# Reading a minibinder interface, side chain by side chain

Our target is bacterial D,D-heptose 1,7-bisphosphate phosphatase: MKVVFVDRDGTLSLEGGYCHPHDFQLAPWAAEGIRLLNQHGLPVIIVTNQTGIAHGRFTVKELLCCFARMIMELSQQNAFLEGMLFQAARDLNLTIRDCFMVGDAGYSDMRAGSAAGCKTVLVLTGWGKSSLLQYREDWANIEPDKIVETFLDAAKWIVSAVPKQLLTTPSSTRIIEL

We start from this 77-residue minibinder: MTPEQFRDFQRRLKRIAAALDLVEAEVQQHRDGDDHVVTIIIVLRLPDGGLQFVVRRARSPEQAEAYVAALEELVAA

Predicted complex (target, then binder):
């Protein structure tokens, strides 16, 4: 089954970089983009690398509280996230060749998606423009499969690129079975 | 669901989290038109030290009960 992995900061929000969970705000088009992917049968999972817990800037409980609030806001707009991967290192640890990675950072999001075998979409919100300009050489060996202005544009391209998926059940693996 | 049913789900999820060594488990609810949406969020520790958040949505108290009962069955196994 194809899954869409999405970076949070600068992709689902307008500003890239560090953002305390309490300060995170969805971009105006984020729910619409997620809903388009949902309606196409594509589960959406946030992938984020937040060092704030390791540095004592916020707790797991604070992160969960803010994540749960975001889930509620999205649900009220008929948009759904299947989950979030909050990783200590920028590494999916999976081979997911039939999946998508959407992000605003070339060195991190595009590298992680490419290494995992995803199709990659760079958005130009957040750090996207600077990733292509000032910092292009940091990831010079990686080419995004698509470059678009916003996450909503990424969602539109993805749904045009794959057949609509039928309703699915959760994976049978222990982590996903929960 | 009623406040009493909701608190029952909270208690059951707390027991499930302890039994499965989960980092956190939470339930929330709201209405969406005629639907009674129940959302369960589970937080797991990944082998690399990171976290996985798993989100499950039920569009009725009956669907939510089926999911929680399935988790309880997993604990019993």
């Amino acid at each position: 089954m194809k899954v869409v992995f999405v970076d949070r900061d600068g992709t689902l929000s307008l500003e890239g970089g560090y953002c305390h969970p309490h300060d995170f705000q969805l971009a105006p088009w984020a729910a619409e983009g997620i809903r388009l992917l949902n309606q196409h049968g594509l589960p959406v999972i946030i992938v984020t690398n937040q060092t704030g817990i390791a540095h004592g800037r916020f707790t797991v409980k604070e992160l969960l509280c803010c994540f749960a609030r975001m889930i509620m806001e999205l649900s009220q707009q008929n948009a759904f996230l299947e989950g979030m991967l909050f990783q200590a290192a920028r590494d999916l640890n999976l081979t997911i060749r039939d999946c998508f990675m959407v992000g605003d950072a070339g060195y991190s999001d595009m590298r992680a998606g490419s290494a995992a075998g995803c199709k990659t979409v760079l958005v130009l919100t957040g750090w996207g423009k600077s990733s292509l300009l000032q910092y292009r050489e940091d990831w010079a060996n990686i080419e995004p499969d698509k470059i678009v202005e916003t996450f909503l544009d990424a969602a539109k391209w993805i749904v045009s690129a794959v057949p609509k998926q039928l309703l699915t059940t959760p994976s049978s693996t222990r982590i996903i079975e929960l | 669901m009623t406040p009493e049913q909701f608190r029952d789900f909270q208690r059951r999820l707390k027991r499930i989290a302890a039994a499965l060594d989960l980092v956190e488990a939470e339930v929330q609810q709201h209405r969406d038109g005629d639907d009674h949406v129940v959302t369960i969020i589970i937080v797991l520790r990944l082998p690399d030290g990171g976290l996985q958040f798993v989100v499950r949505r039920a569009r009725s108290p009956e669907q939510a009960e089926a999911y929680v009962a399935a988790l309880e069955e997993l604990v019993a196994a």

The binder's third strand pairs with the target's backbone from E82 to F86, while its sheet covers a helical face running from V60 to S75. The target's C-terminal tail lies alongside. Every structure and binding effect here comes from computation, not experiment.

Each step modifies the template, our best design so far. Substituted residues are the binder's; the partners they touch are the target's.

## 1. L44→K and F53→R

We begin with L44, which rests on the tail's L178, and F53, which sits among L63, L64, F67 and M84. The predicted consequence of L44→K and F53→R is a large loss in complex formation. No reliable pose emerges, plausibly because charges replace hydrophobic contacts.

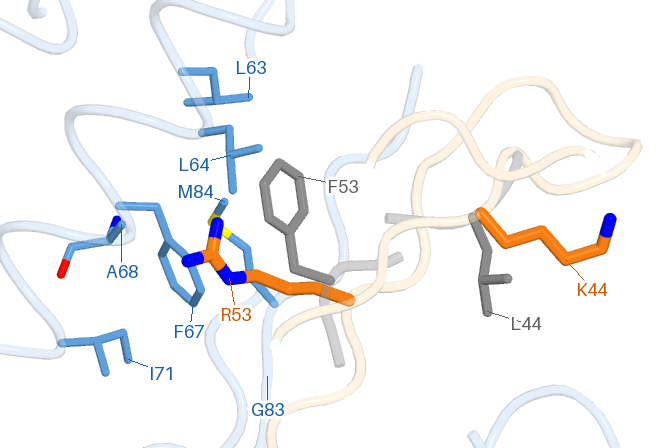
F53→R and L44→K, overlaid on the template's pose near target L63, L64, F67 and M84, with old side chains gray, new ones orange and target residues blue. Throughout, dashed lines are the polar contacts of just the one model drawn; only those that persist from model to model count as bonds in the text.

## 2. E24→R and I42→L

E24 lies against L64, and I42 against L178. Applied to this binder, E24→R and I42→L are predicted to be highly detrimental. The complex cannot be modelled with confidence. Arginine may repel the target's nearby K61, though we cannot separate the two substitutions.

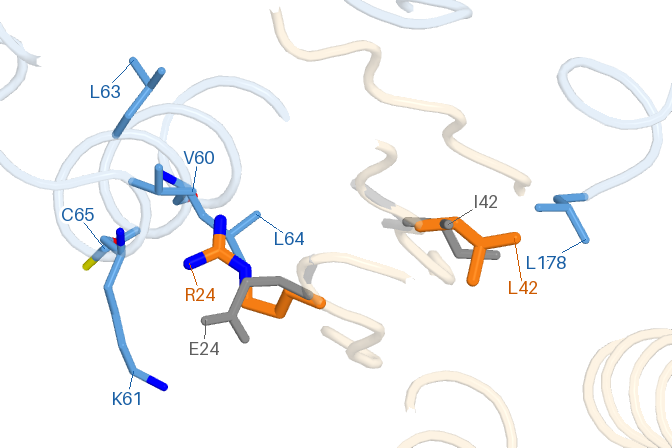
E24→R and I42→L on the template's pose, with target K61, L64 and L178.

## 3. E24→K and D32→E

Again we replace L64's partner E24, now alongside D32, which grazes N78. With E24→K and D32→E, predicted affinity drops sharply. The binder shifts: K24 finds no stable partner, E32 only brushes I71, S75 and F80, and hydrogen bonds to A68 and S75 disappear. Positive charge at 24 is again a suspect.

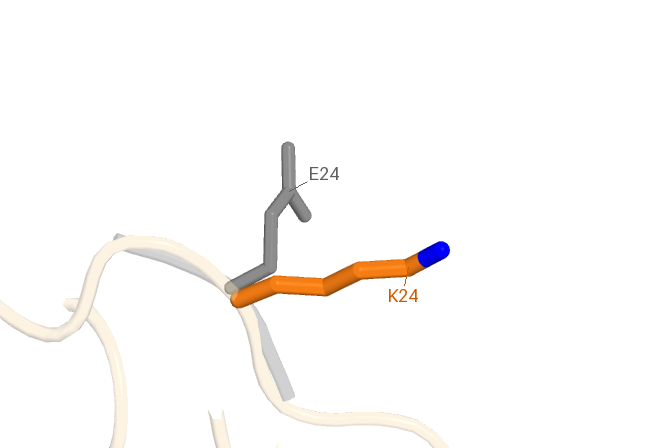
E24→K, with the old binder on the new pose and no target residue close enough to draw.

## 4. L46→P and F53→L

L46 has no consistent partner, whereas F53 occupies the L63, L64, F67 and M84 patch. The computed outcome of L46→P and F53→L is a large loss of binding, with no dependable pose. Proline could disrupt the binder's second strand, or leucine could underfill the patch.

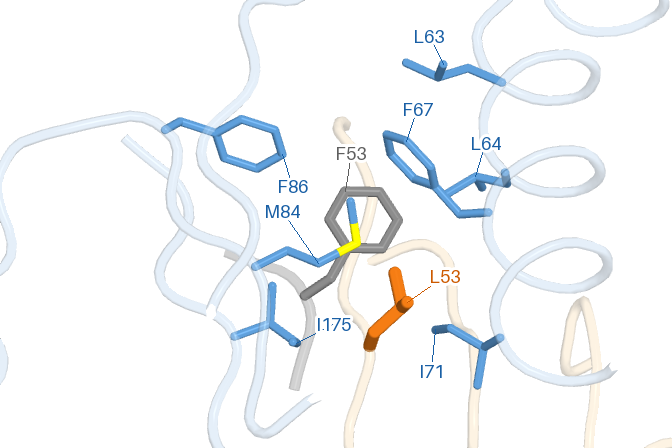
F53→L beside target L63, L64, F67 and M84.

## 5. L51→M and F53→Y

L51 touches V60 and F86, next to F53's hydrophobic patch. Given L51→M and F53→Y, the variant is expected to fall far short of the template. Even these conservative changes leave the pose uncertain. Perhaps the patch cannot accommodate a hydroxyl, but methionine may contribute.

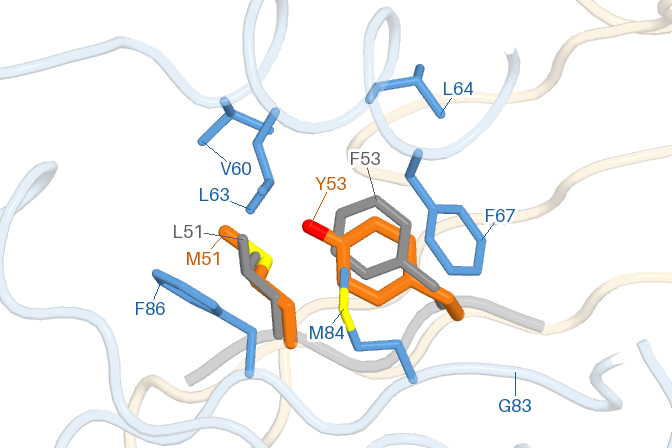
F53→Y and L51→M on the template's pose, with target V60, L64, F67 and F86.

## 6. Q52→H and F53→K

Q52 contacts L85 and I175, while F53 faces the target's helix and M84. With Q52→H and F53→K, the variant greatly underperforms the template in predicted binding. There is no trustworthy pose. Burying lysine's charge is a likely cost; histidine's share is unknown.

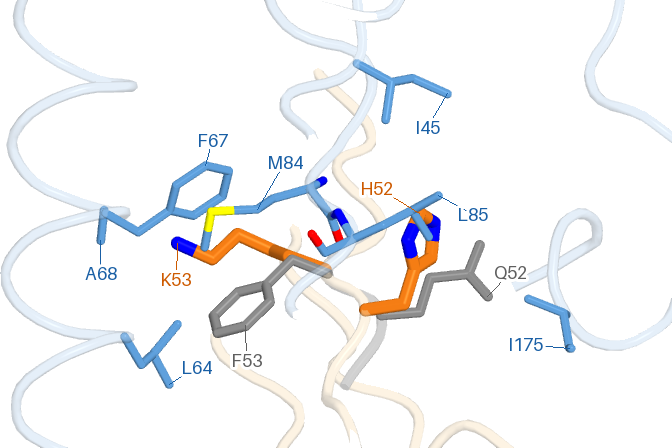
F53→K and Q52→H on the template's pose, near target L64, F67, M84 and L85.

## 7. V37→A and L51→K

V37 skims S75, and L51 bridges V60 and F86. For V37→A and L51→K, the modelled consequence is a large loss in complex formation. Again no pose is convincing, possibly because lysine suits those nonpolar partners poorly.

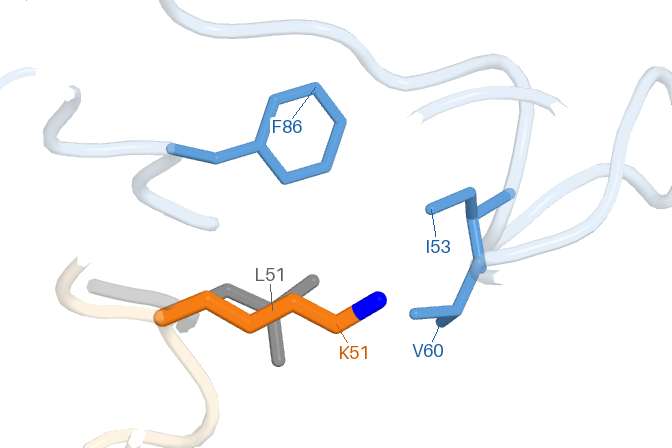
L51→K on the template's pose, with target I53, V60 and F86.

## 8. E26→M

E26, on the first strand, only just reaches L64 and A68. Applied alone, E26→M is predicted to benefit binding. Methionine settles against both residues, and the binder's L46 gains contact with Q87. A flexible, nonpolar chain probably suits this helical face better than a carboxylate. This becomes our template.

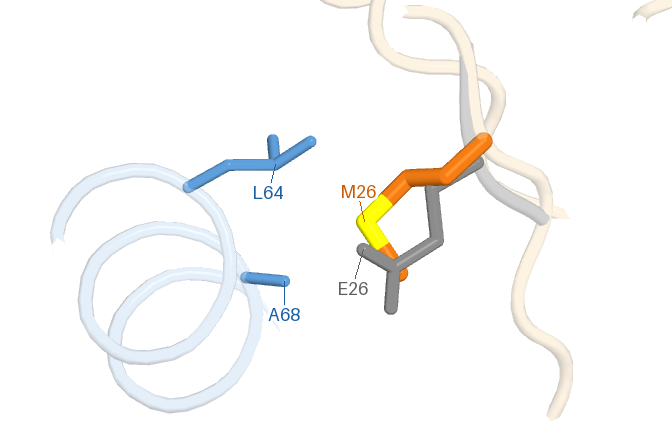
E26→M beside target L64 and A68.

## 9. E24→D and R57→H

In this template, E24 touches K61 and L64, and R57 leans on F80. With E24→D and R57→H, affinity will probably increase, by this prediction. D24 keeps L64 and forms a salt bridge with K61; H57 keeps F80 and hydrogen-bonds to the L81 backbone. The binder's H30 also packs against S75 and Q76. Either new polar link could explain the gain, and we carry both substitutions forward.

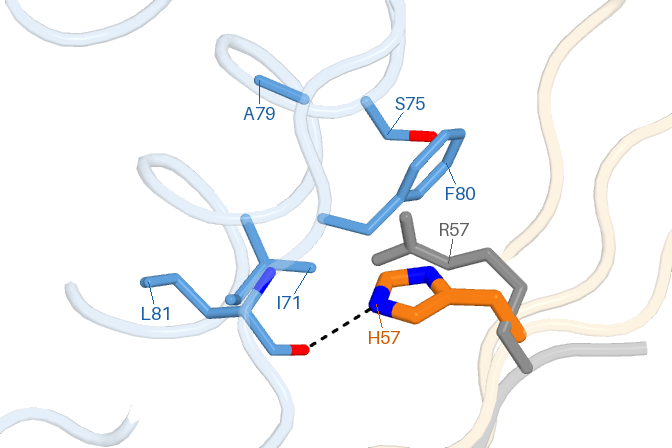
R57→H near target F80 and L81.

## 10. L51→K and R56→K

L51 still contacts V60 and F86, while R56 lightly touches E82 and I175. The predicted outcome of L51→K and R56→K is a large loss of binding. K56 forms a salt bridge with E82, but the binder moves, K51 loses the backbone bond to F86, and M26 leaves L64 and A68. As in step 7, lysine at 51 may be responsible.

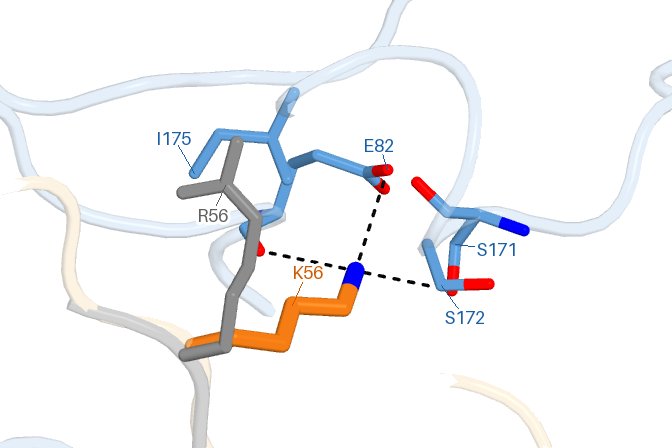
R56→K near target E82 and I175, with the old binder on the new pose.

## 11. A18→E and Q52→K

A18, in the first helix, has no steady partner; Q52 now lies against L85 and L178. Given A18→E and Q52→K, the variant is expected to surpass the template in binding. K52 retains both contacts and hydrogen-bonds to the I176 backbone, while the binder's V54 and R56 gain tail contacts. E18 remains unengaged, so lysine seems the likelier cause, though it is not isolated. Both enter the template.

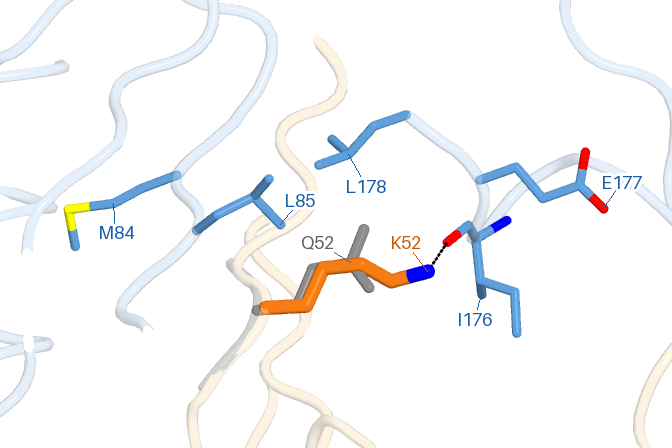
Q52→K among target L85, I176 and L178.

## 12. K52→L

K52 touches L85 and L178 and bonds to I176. With K52→L alone, the variant underperforms the template in predicted binding. Leucine packs against L85, I175 and I176, but the hydrogen bond goes, as do V54's contact with L178 and R56's with P170. Lysine's long chain and polar tip apparently hold the tail better.

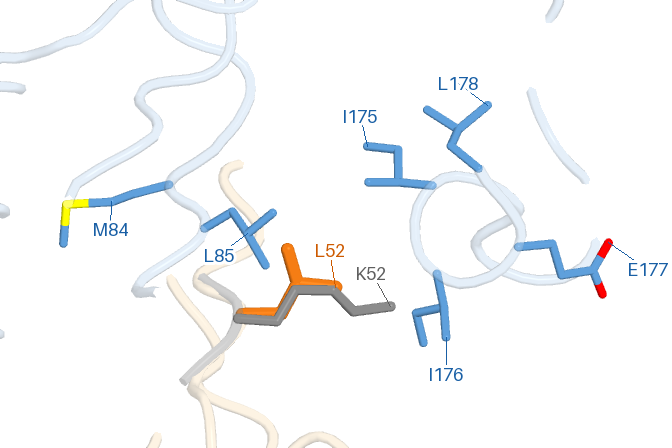
K52→L beside target L85, I175 and I176.

## 13. Y67→V

The binder's Y67, in its second helix, rests on I175. The predicted consequence of Y67→V for complex formation is essentially no difference. Valine still reaches I175, suggesting the ring is dispensable, although the binder's V55 loses G83. We keep the template.

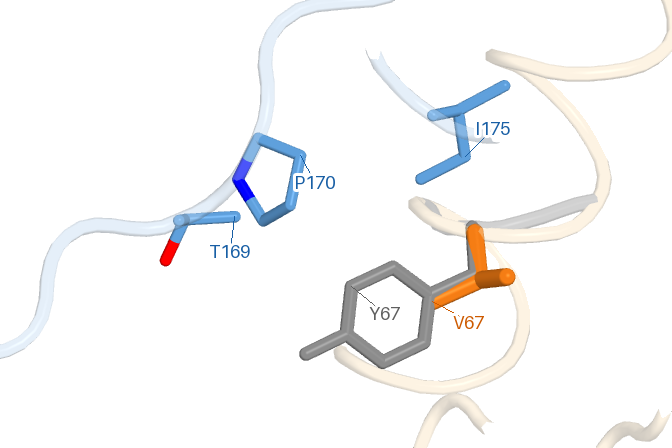
Y67→V near target P170 and I175.

## 14. D24→G and K52→M

D24 pairs with K61 and touches L64; K52 contacts L85, L178 and the I176 backbone. Together, D24→G and K52→M are predicted to be detrimental to binding. Glycine gives up the salt bridge, and methionine keeps the packing without the hydrogen bond. R56 also loses its salt bridge to E82. Any of these missing polar links could matter.

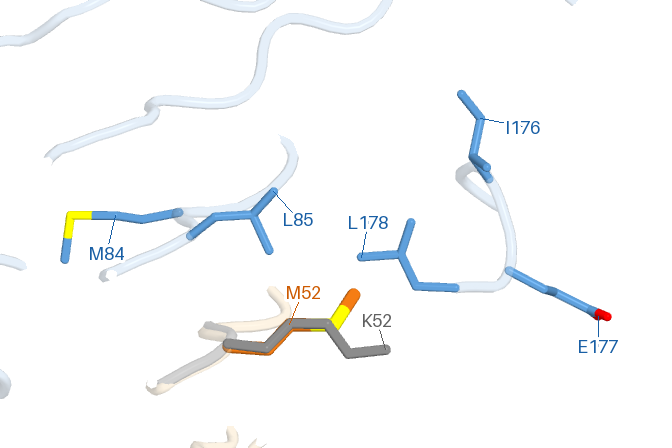
K52→M beside target L85, I176 and L178.

## 15. L46→R and L71→K

L46 brushes L85, F86 and Q87, and the binder's L71 packs against I175. With L46→R and L71→K, computed affinity decreases. R46 bonds to the F86 backbone, but K71 lets go of the target, and V54 and R56 lose tail contacts. A looser tail may outweigh the new bond.

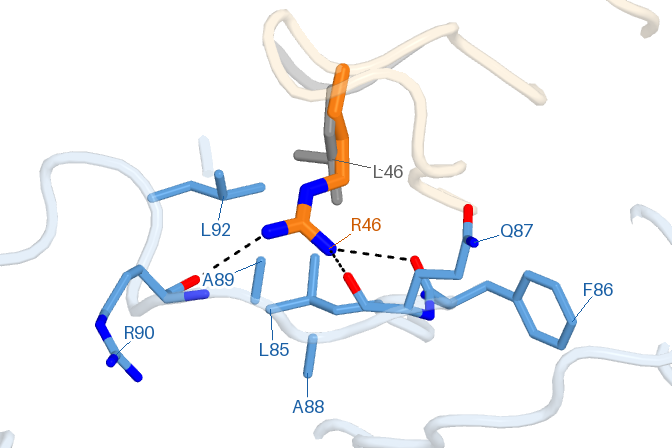
L46→R near target L85, F86 and Q87.

## 16. I42→Y and F53→M

I42 just reaches I176, and F53 fills its hydrophobic patch. The modelled outcome of I42→Y and F53→M is a loss of binding. Y42 gains L178, and M53 keeps F67 and M84 but drops L63 and L64. The binder's M26 and I41 also leave L64, suggesting that phenylalanine's ring helps seat the sheet on the helix.

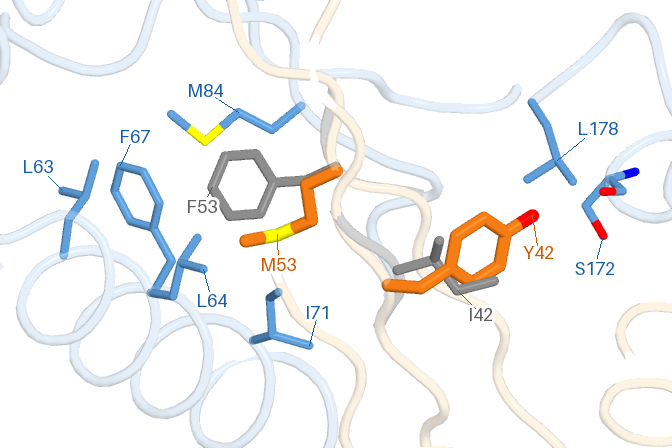
F53→M and I42→Y, with target L63, L64, F67, M84 and L178.

## 17. Q28→E and V55→T

Q28 touches A68 and M72 and bonds to the A68 backbone; V55 contacts F67, I71, E82 and G83. Given Q28→E and V55→T, expected binding falls far below the template's. E28 retains only M72, and T55 packs only on I71, though its backbone bond to E82 survives. Glutamate lacks glutamine's side-chain donor, and threonine brings a hydroxyl to an oily surface; both could hurt.

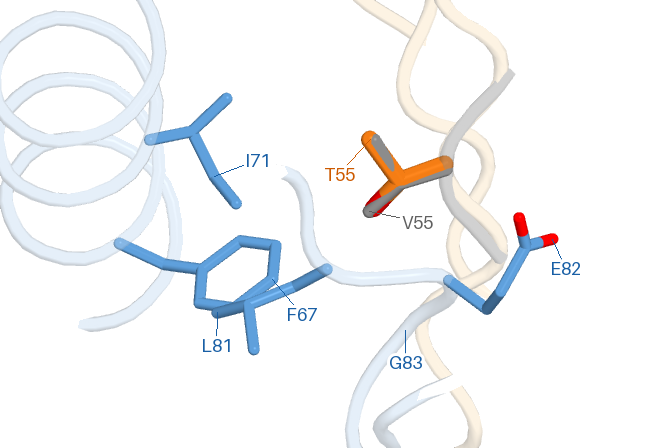
V55→T near target F67, I71, E82 and G83.

## 18. R59→K and A70→M

R59, in a loop, touches F80, and A70 nestles against S172 and I175. With R59→K and A70→M, the variant underperforms the template in predicted binding. Neither new residue holds a contact, and R56 loses its E82 salt bridge and its P170 contact. Methionine may crowd the tail, or lysine may cover F80 less well.

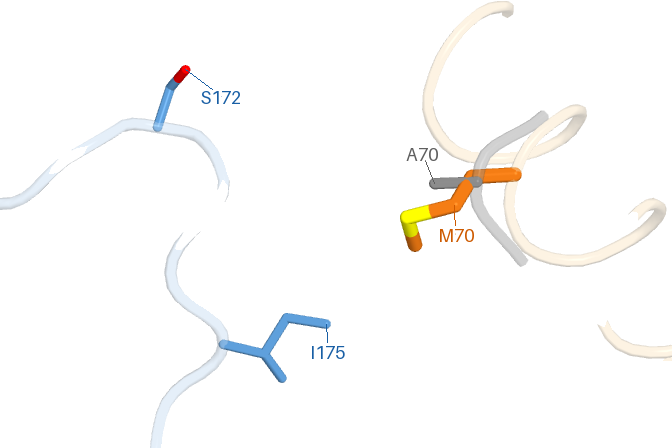
A70→M beside target S172 and I175.

## What this target wants

Our best design comes from step 11 and carries A18→E, E24→D, E26→M, Q52→K and R57→H. Its interface is confidently modelled, and its predicted binding far exceeds the starting design's.

Here is its sequence: MTPEQFRDFQRRLKRIAEALDLVDAMVQQHRDGDDHVVTIIIVLRLPDGGLKFVVRHARSPEQAEAYVAALEELVAA

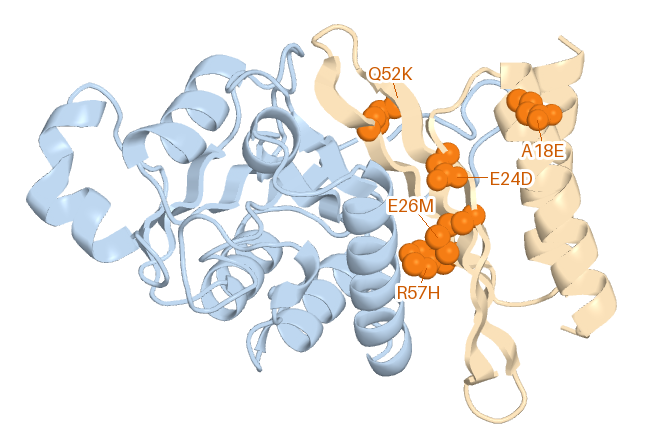
The final complex, with the target pale blue, the binder pale orange and substituted side chains as orange spheres.

The predictions favor a binder strand paired with the target's E82, M84 and F86, presenting nonpolar L51, F53 and V55. Every variant replacing one of these fares worse, though always with a second substitution. Against the target's helix, they favor methionine at binder position 26, hydrophobic I41 and V43, and hydrogen bonds from Q28 and H30.

Around that core, the models prefer aspartate at 24 facing K61, histidine at 57 by F80 and L81, and arginine at 56 by E82. The target's tail appears best held by the binder's K52, small A70 and nonpolar L71, while position 67 tolerates valine.

The predictions argue against positive charge at 24, charged or polar groups in the hydrophobic core, and trading K52's hydrogen bond for packing alone.